# A Minibinder for an ECF-Type Sigma Factor

The target is an RNA polymerase ECF-type sigma factor from Bacteroidaceae, possibly one domain of it.

Target sequence: METFDEKQLLKAISEGDEKAFKTFFLYYYPRIKGFINGLLQSQEEAEDLSQDIFLTLWNNRSSLHTINNLKPYLFRISKNAVYRHIERALLFRNYQQKETEKYSPPQESNETDDTIHLKELELLVTMVVEKMPPQRQKIYKMSRESGMNNEEIARELGINKRTVENHLSQALTDIRKILFITFILFF

Starting binder sequence: MFEELLENVEDPFDLREIFPKLFKNVKSNEEFFEFLELYKEVKKELFGLSEEQEKKFESYMRFMKRVLQ

This is the structural model for those sequences.
Amino acid sequence: METFDEKQLLKAISEGDEKAFKTFFLYYYPRIKGFINGLLQSQEEAEDLSQDIFLTLWNNRSSLHTINNLKPYLFRISKNAVYRHIERALLFRNYQQKETEKYSPPQESNETDDTIHLKELELLVTMVVEKMPPQRQKIYKMSRESGMNNEEIARELGINKRTVENHLSQALTDIRKILFITFILFF
Amino acid sequence: MFEELLENVEDPFDLREIFPKLFKNVKSNEEFFEFLELYKEVKKELFGLSEEQEKKFESYMRFMKRVLQ
Repeated sequence: METFDEKQLLKAISEGDEKAFKTFFLYYYPRIKGFINGLLQSQEEAEDLSQDIFLTLWNNRSSLHTINNLKPYLFRISKNAVYRHIERALLFRNYQQKETEKYSPPQESNETDDTIHLKELELLVTMVVEKMPPQRQKIYKMSRESGMNNEEIARELGINKRTVENHLSQALTDIRKILFITFILFF
Repeated sequence: MFEELLENVEDPFDLREIFPKLFKNVKSNEEFFEFLELYKEVKKELFGLSEEQEKKFESYMRFMKRVLQ
């Protein structure tokens, strides 16, 4: 695989070389955006977050030459940006619903970044459930949080059992997708 | 088959190119858990797994089963 000399590239960027940064951006931006979109499942949010990451990299360019392994570094900052993004969105929703409730985000580990914590997996699953269409989200929660079977859900909502089954099947498909992505990326 | 798909998986950012190949054959919770077990065994054979990594896998599986089942 043909790659550029990462150390020379990072050194040039750290010295303000805009052409070096453009080379770096053209290669990594679509890769980082694709990774973020895989987790957030939103092209708009992935675009915004990717732009913020690269702006931050440029603004902090003087320290980039200290990076020993660029790809793991970019992976870590992208993951952390996704995690903070989801946390902020959940905190904002909680603030609008419960103005006085204090929220304390999970503490990130100072250990290696080659794994994902169960709390981070839980956050991603919460995001996927919150992004489901309203009726699917309700059906999923009735099944998982209230312990209702498909017949009980169908009766409660006044819909046929097949419709309940289809919503639950799609909900589980979406959840399996995010769990698979995170397992492959981090295990 | 998994070995062929995994031969270029040393770069985390390349997973977006193999992800559809690995996932498209998984259609149920049972198939999903079997796939993850197989992936773990392949990784164990190719790279070895520490006792800590084995325990982490079990912890992930318990979490995923709680969420999906």

Every structure and every outcome here is a computed prediction; none comes from a laboratory measurement.

## K24L

Lys24 sits on the binder's helix 2 and makes no steady contact with the target. The mutation replaces its charged chain with a nonpolar one.

Is the predicted binding of the binder to the target lower or higher after K24L?

Result: Higher, by prediction. Leu24 packs on the target's Gln41, and the binder's Glu17 gains a salt bridge with target Arg31. A nonpolar side chain probably settles against the surface here more easily than a charged one. K24L is carried forward into the reference.

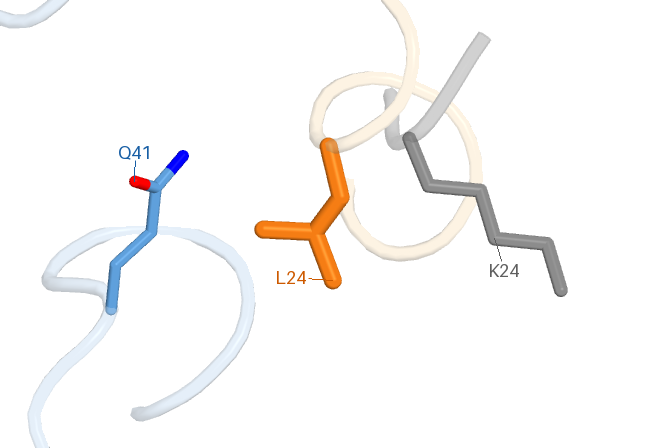
K24L in close-up, with the old side chain in gray, the new one in orange and the target's Gln41 in blue. Only one of the repeated predictions is pictured each time, with dashes for its possible hydrogen bonds; the text follows the consensus of the predictions, so the two can differ.

## K27D + F57L + F63V

In the reference, Lys27 makes a backbone hydrogen bond to target Arg176. On helix 4, Phe57 packs on Phe183 and Phe187, and Phe63 covers Leu118, Leu121, Glu122, Val125 and Leu179.

Does K27D + F57L + F63V reduce the binder's predicted affinity for the target?

Result: Yes, the model expects a large reduction. Asp27 hardly meets Arg176, while Leu57 keeps both phenylalanine contacts. Val63 loses Glu122, Val125 and Leu179 and packs on Asp114 and His117 instead. Valine is probably too small to replace phenylalanine here, though the three mutations are not separated. The reference stays.

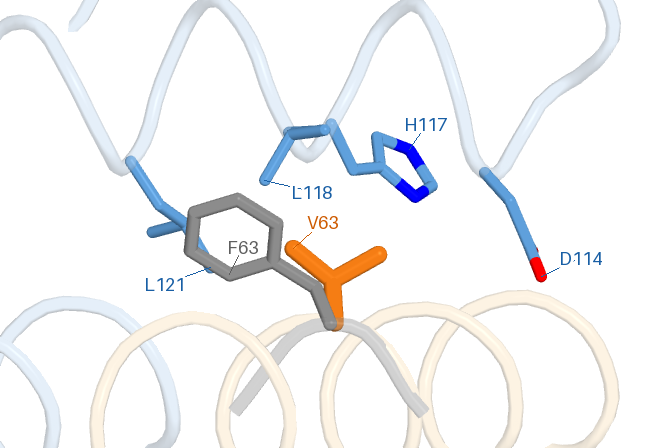
F63V in close-up, with the target's Asp114, His117, Leu118 and Leu121.

## F32Y + V67T

Phe32, on helix 3, packs on the target's Arg176, Leu179 and Phe180. Val67, on helix 4, packs on Val125 and makes a backbone hydrogen bond to Tyr140.

Tell me whether F32Y + V67T leaves the binder predicted to bind the target better or worse than the reference.

Result: Worse, according to the prediction. Tyr32 keeps only Arg176, and Thr67 still packs on Val125 while its backbone hydrogen bond moves to Arg144. Lost nonpolar packing at 32 may be the cost, but the pair cannot be split. The reference is unchanged.

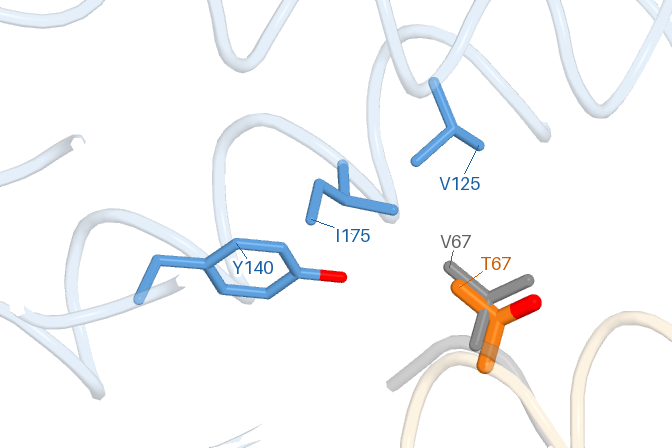
V67T in close-up, with the target's Val125, Tyr140 and Ile175.

## F23L + Y60M + Q69N

Phe23, on helix 2, packs on target Lys177 and Phe180. Tyr60, on helix 4, packs on Leu118 and Phe183, and Gln69, at the binder's end, only grazes Arg144.

When comparing with the reference, could you kindly tell me if the F23L + Y60M + Q69N version has improved predicted binding to the target?

Result: No, predicted binding declines sharply. Leu23 keeps Phe180 but drops Lys177; Asn69 is as marginal as Gln69. Met60 actually touches more residues: Leu121, Phe183, Phe186 and Phe187. The contacts therefore don't fully explain the loss, though giving up two aromatic rings may contribute. The reference stays.

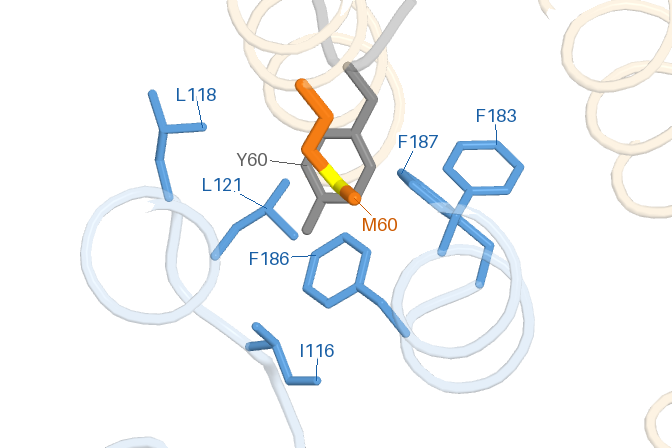
Y60M in close-up, with the target's Ile116, Leu118, Leu121, Phe183, Phe186 and Phe187.

## R16K + F35L

Arg16, on helix 2, packs on the target's Phe75 and Ile184. Phe35, on helix 3, packs on Phe180.

Is the predicted binding of the binder to the target lower or higher after R16K + F35L?

Result: Higher, by prediction. Lys16 holds the same packing and adds a side-chain hydrogen bond to the backbone of Ile184, while Leu35 has only a faint contact with Phe180. The contacts do not show which mutation helps. Both are carried forward into the new reference.

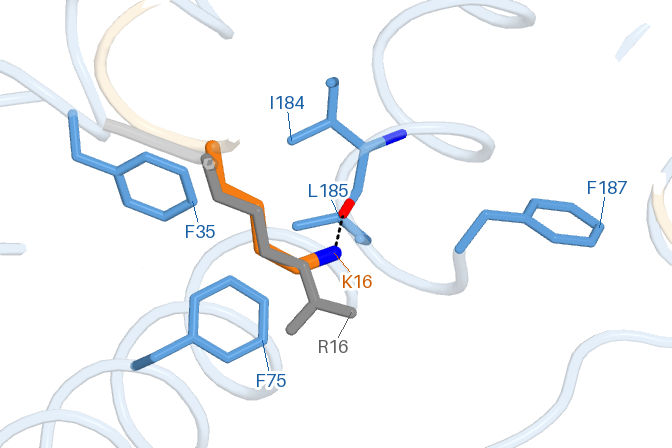
R16K in close-up, with the target's Phe35, Phe75, Ile184, Leu185 and Phe187.

## F57Y

Phe57, on helix 4, now packs on target Phe183. The mutation keeps the ring and adds a hydroxyl.

Does F57Y reduce the binder's predicted affinity for the target?

Result: No, the prediction leaves it essentially as is. Tyr57 packs on Phe183 and also reaches Phe187. The shared aromatic ring probably matters more than the hydroxyl. The reference stays.

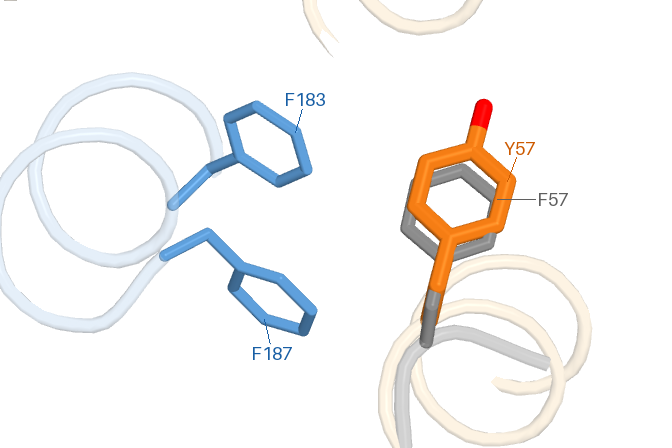
F57Y in close-up, with the target's Phe183 and Phe187.

## F32Y + Y39T

Both residues are on helix 3. Phe32 packs on the target's Arg176, Leu179 and Phe180; Tyr39 packs on Phe183, Ile184 and Phe187.

Tell me whether F32Y + Y39T leaves the binder predicted to bind the target better or worse than the reference.

Result: Much worse, in the model's estimate. Tyr32 gains side-chain hydrogen bonds to the backbone of Arg176 and Phe180 but loses Leu179. Thr39 retains only Phe183. Threonine is probably too small to cover this nonpolar patch, though the pair is not separated. The reference is unchanged.

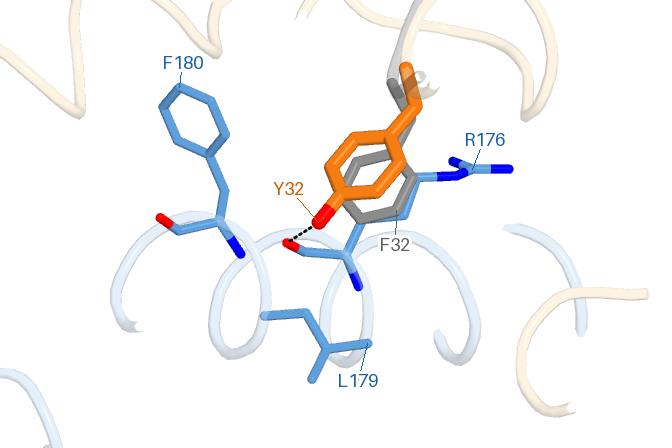
F32Y in close-up, with the target's Arg176, Leu179 and Phe180.

## E17S + F32Y + F63L

Glu17, on helix 2, forms a salt bridge with target Arg31. Phe32 packs on Arg176, Leu179 and Phe180, and Phe63 on Leu118, Leu121, Glu122, Val125 and Leu179.

When comparing with the reference, could you kindly tell me if the E17S + F32Y + F63L version has improved predicted binding to the target?

Result: No, predicted binding is far weaker. Ser17 makes no steady contact, and Leu63 packs only on Leu118 and His117. Tyr32 keeps all its packing and adds a hydrogen bond to the backbone of Phe180. Lost charge pairing at 17 and lost bulk at 63 are plausible causes, in unknown shares. The reference stays.

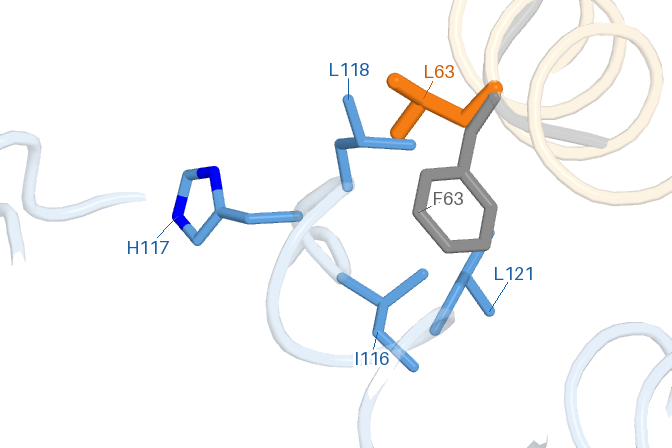
F63L in close-up, with the target's Ile116, His117, Leu118 and Leu121.

## P20Y + L68W

Pro20, on helix 2, packs on the target's Gly38, Leu39 and Phe180. Leu68, on helix 4, packs on Ile175, Arg176 and Leu179 and makes a backbone hydrogen bond to Arg144.

Is the predicted binding of the binder to the target lower or higher after P20Y + L68W?

Result: Lower, and by a wide predicted margin. Tyr20 keeps Phe180 but trades Gly38 and Leu39 for Ile181, and Trp68 keeps only its packing on Arg176. Both new side chains are much larger and may simply fit poorly; neither is tested alone. The reference is unchanged.

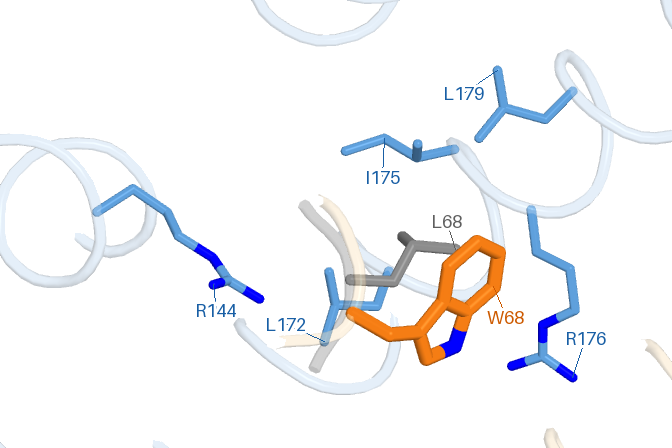
L68W in close-up, with the target's Arg144, Leu172, Ile175, Arg176 and Leu179.

## D14W + E17D + F57W

On helix 2, Asp14 and Glu17 both form salt bridges with target Arg31. On helix 4, Phe57 packs on Phe183.

Does D14W + E17D + F57W reduce the binder's predicted affinity for the target?

Result: Yes, a large reduction is predicted. Trp14 and Asp17 make no steady contact, so both salt bridges vanish, while Trp57 still packs on Phe183. Losing the charge pairing with Arg31 is a likely cause, although the mutations come together. The reference stays.

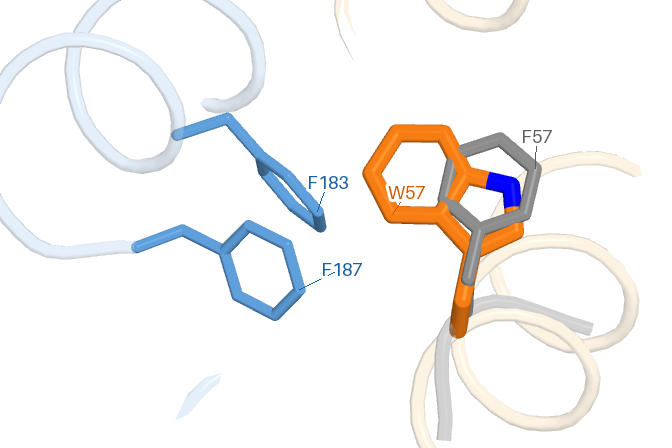
F57W in close-up, with the target's Phe183 and Phe187.

## P20A + Y60F + V67I

Pro20 packs on the target's Gly38, Leu39 and Phe180, and Tyr60 on Leu121, Phe183 and Phe187. Val67 packs on Ile175 and makes a backbone hydrogen bond to Tyr140.

Tell me whether P20A + Y60F + V67I leaves the binder predicted to bind the target better or worse than the reference.

Result: Better, by prediction. Ala20 packs on target Phe35 and Gly38, and Phe60 on Leu118, Leu121, Thr182 and Phe183. Ile67 makes only light contacts. Removing the hydroxyl at 60 may suit these largely nonpolar surroundings, but no mutation is isolated. All three are carried forward into the new reference.

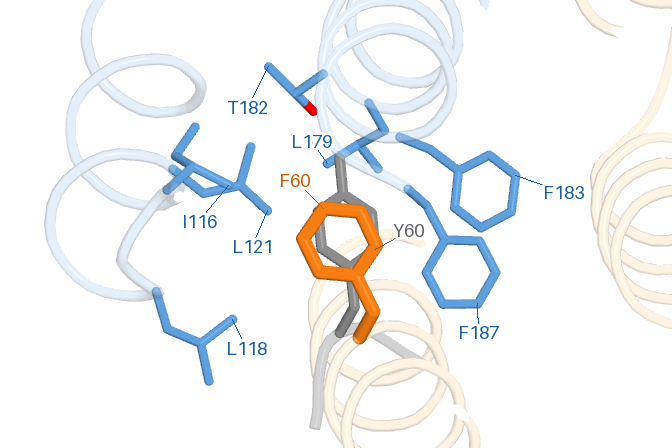
Y60F in close-up, with the target's Ile116, Leu118, Leu121, Leu179, Thr182, Phe183 and Phe187.

## E10A + K16R + I67V

Glu10, in a loop, forms a salt bridge with target Lys71 but also lies near the target's like-charged Glu2. Lys16 packs on Phe75 and Ile184 and hydrogen-bonds to the backbone of Ile184. Ile67 has light contacts only.

When comparing with the reference, could you kindly tell me if the E10A + K16R + I67V version has improved predicted binding to the target?

Result: No, predicted binding falls steeply. Ala10 has no steady contact, Arg16 keeps its hydrogen bond but loses Phe75, and Val67 makes a backbone hydrogen bond to Tyr140. Losing negative charge near Lys71 may hurt, but the shares are unknown. The reference stays.

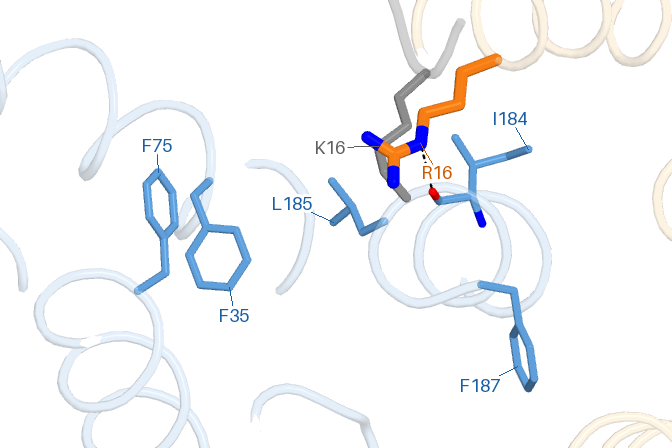
K16R in close-up, from the design with E10A and I67V, with the target's Phe35, Phe75, Ile184, Leu185 and Phe187.

## K16R + F57Y

Lys16 packs on target Phe75 and Ile184 and hydrogen-bonds to the backbone of Ile184. Phe57 packs on Phe183 and Phe187.

Is the predicted binding of the binder to the target lower or higher after K16R + F57Y?

Result: Neither; the prediction is essentially the same. Arg16 adds packing on target Phe35 and a hydrogen bond to the backbone of Phe187, and Tyr57 keeps both its contacts. Positive charge at 16 and an aromatic ring at 57 are both preserved, which probably explains the tie. The reference is unchanged.

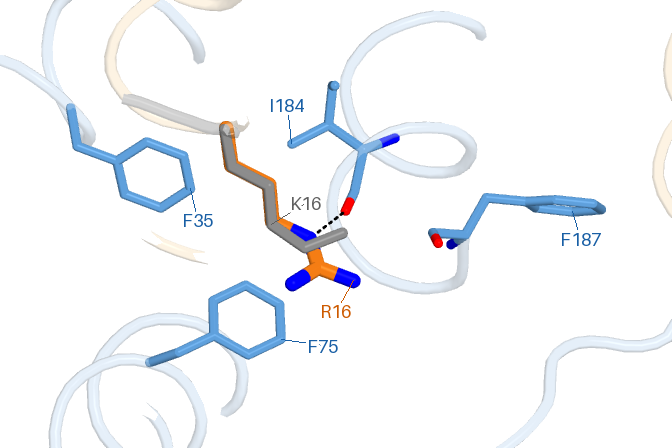
K16R in close-up, from the design with F57Y, with the target's Phe35, Phe75, Ile184 and Phe187.

## D14P + F19N + A20K

All three positions are on helix 2. Asp14 forms salt bridges with target Arg31 and Lys71, Phe19 lies lightly against Phe180 and Ile184, and Ala20 packs on Phe35 and Gly38.

Does D14P + F19N + A20K reduce the binder's predicted affinity for the target?

Result: Yes, the model predicts a large reduction, and the binder shifts on the target. Pro14 and Lys20 make no steady contact, while Asn19 packs on Phe180. The lost charge at 14 is a plausible contributor, but the shift blurs each mutation's part. The reference stays.

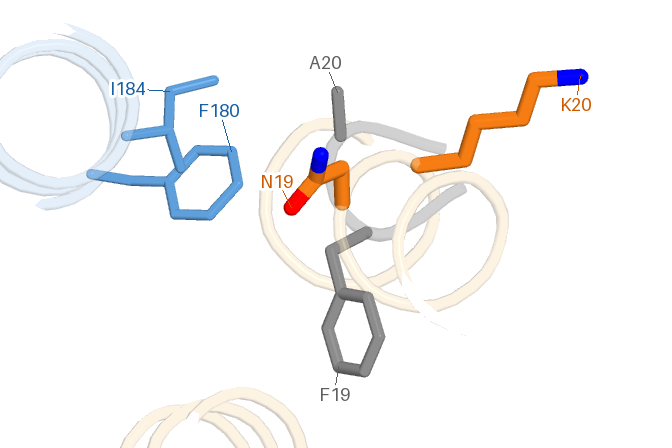
A20K and F19N in close-up, with the target's Phe180 and Ile184.

## K16R

Here the change at Lys16 stands alone. The lysine packs on target Phe75 and Ile184 and hydrogen-bonds to the backbone of Ile184.

Tell me whether K16R leaves the binder predicted to bind the target better or worse than the reference.

Result: Neither; predicted binding looks about equal. Arg16 keeps those contacts and adds packing on target Phe35 and a hydrogen bond to the backbone of Phe187. Either long, positively charged side chain seems to serve. The reference is unchanged.

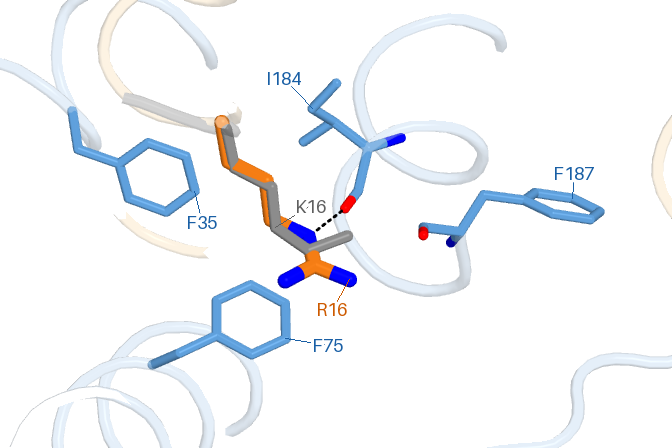
K16R in close-up, as a single mutation, with the target's Phe35, Phe75, Ile184 and Phe187.

## Y39E + L68F

Tyr39, on helix 3, packs on the target's Phe183, Ile184 and Phe187. Leu68, on helix 4, packs on Ile175, Arg176 and Leu179, with a backbone hydrogen bond to Arg144.

When comparing with the reference, could you kindly tell me if the Y39E + L68F version has improved predicted binding to the target?

Result: No, predicted binding declines. Glu39 keeps only Phe183. Phe68 holds its packing and adds Leu172, but the backbone hydrogen bond disappears. A negative charge probably suits the nonpolar patch at 39 poorly, though L68F may share the blame. The reference stays.

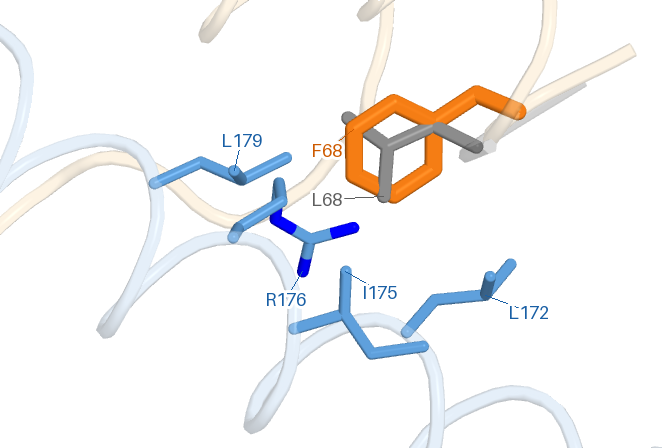
L68F in close-up, with the target's Leu172, Ile175, Arg176 and Leu179.

## E10D

Glu10 forms a salt bridge with target Lys71 and lies close to the target's Glu2. The mutation keeps the negative charge on a shorter side chain.

Is the predicted binding of the binder to the target lower or higher after E10D?

Result: Neither; it is predicted to be essentially the same. Asp10 only grazes Met1 and Lys71, yet keeping a negative charge in the area may be enough. The reference is unchanged.

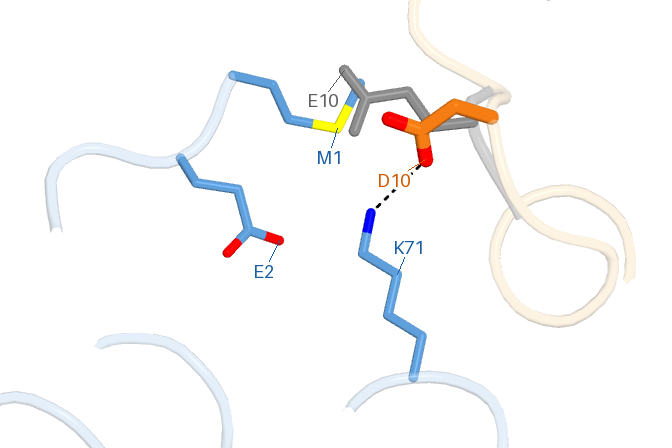
E10D in close-up, with the target's Met1, Glu2 and Lys71.

## The overall best design

The best design carries K24L, R16K, F35L, P20A, Y60F and V67I, and is predicted to bind far better than the starting binder.

Final binder sequence: MFEELLENVEDPFDLKEIFAKLFLNVKSNEEFFELLELYKEVKKELFGLSEEQEKKFESFMRFMKRILQ

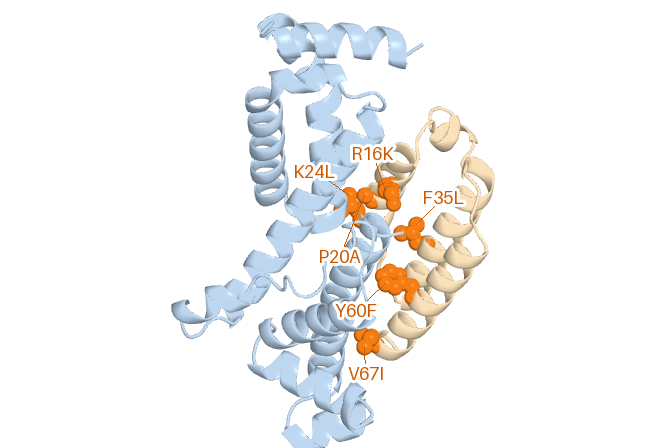
The whole final complex, with the target in pale blue, the binder in pale orange and the side chains that differ from the start as orange spheres.

## What this target wants from a binder

The predictions favor a broad nonpolar face with charged residues at its edge. Phe32, Tyr39, Phe57, Phe60 and Phe63 of the binder cover the target's Leu118, Leu121, Leu179, Phe180, Phe183 and Phe187. Position 57 accepts phenylalanine or tyrosine about equally. Large side chains look preferable at 39 and 63, where every smaller or charged replacement sits in a design predicted to be worse, always alongside other mutations. Phenylalanine at 32 is the safer choice on similarly mixed evidence.

On helix 2, the predictions favor Asp14 and Glu17 facing target Arg31, and a long positive side chain at 16, where lysine and arginine tie. At 10, either acidic residue serves, while alanine appears only in a much weaker design. Leucine at 24 is the one improvement seen in isolation. Small alanine at 20 and leucine at 68 belong to the best design, and the bulkier replacements tried there come with losses.

What to avoid, as far as these predictions go, is removing the acidic residues near Arg31, shrinking the large side chains on the nonpolar face, or placing charge within it. Most of these lessons rest on combined mutations, so they are best treated as leads to test one at a time.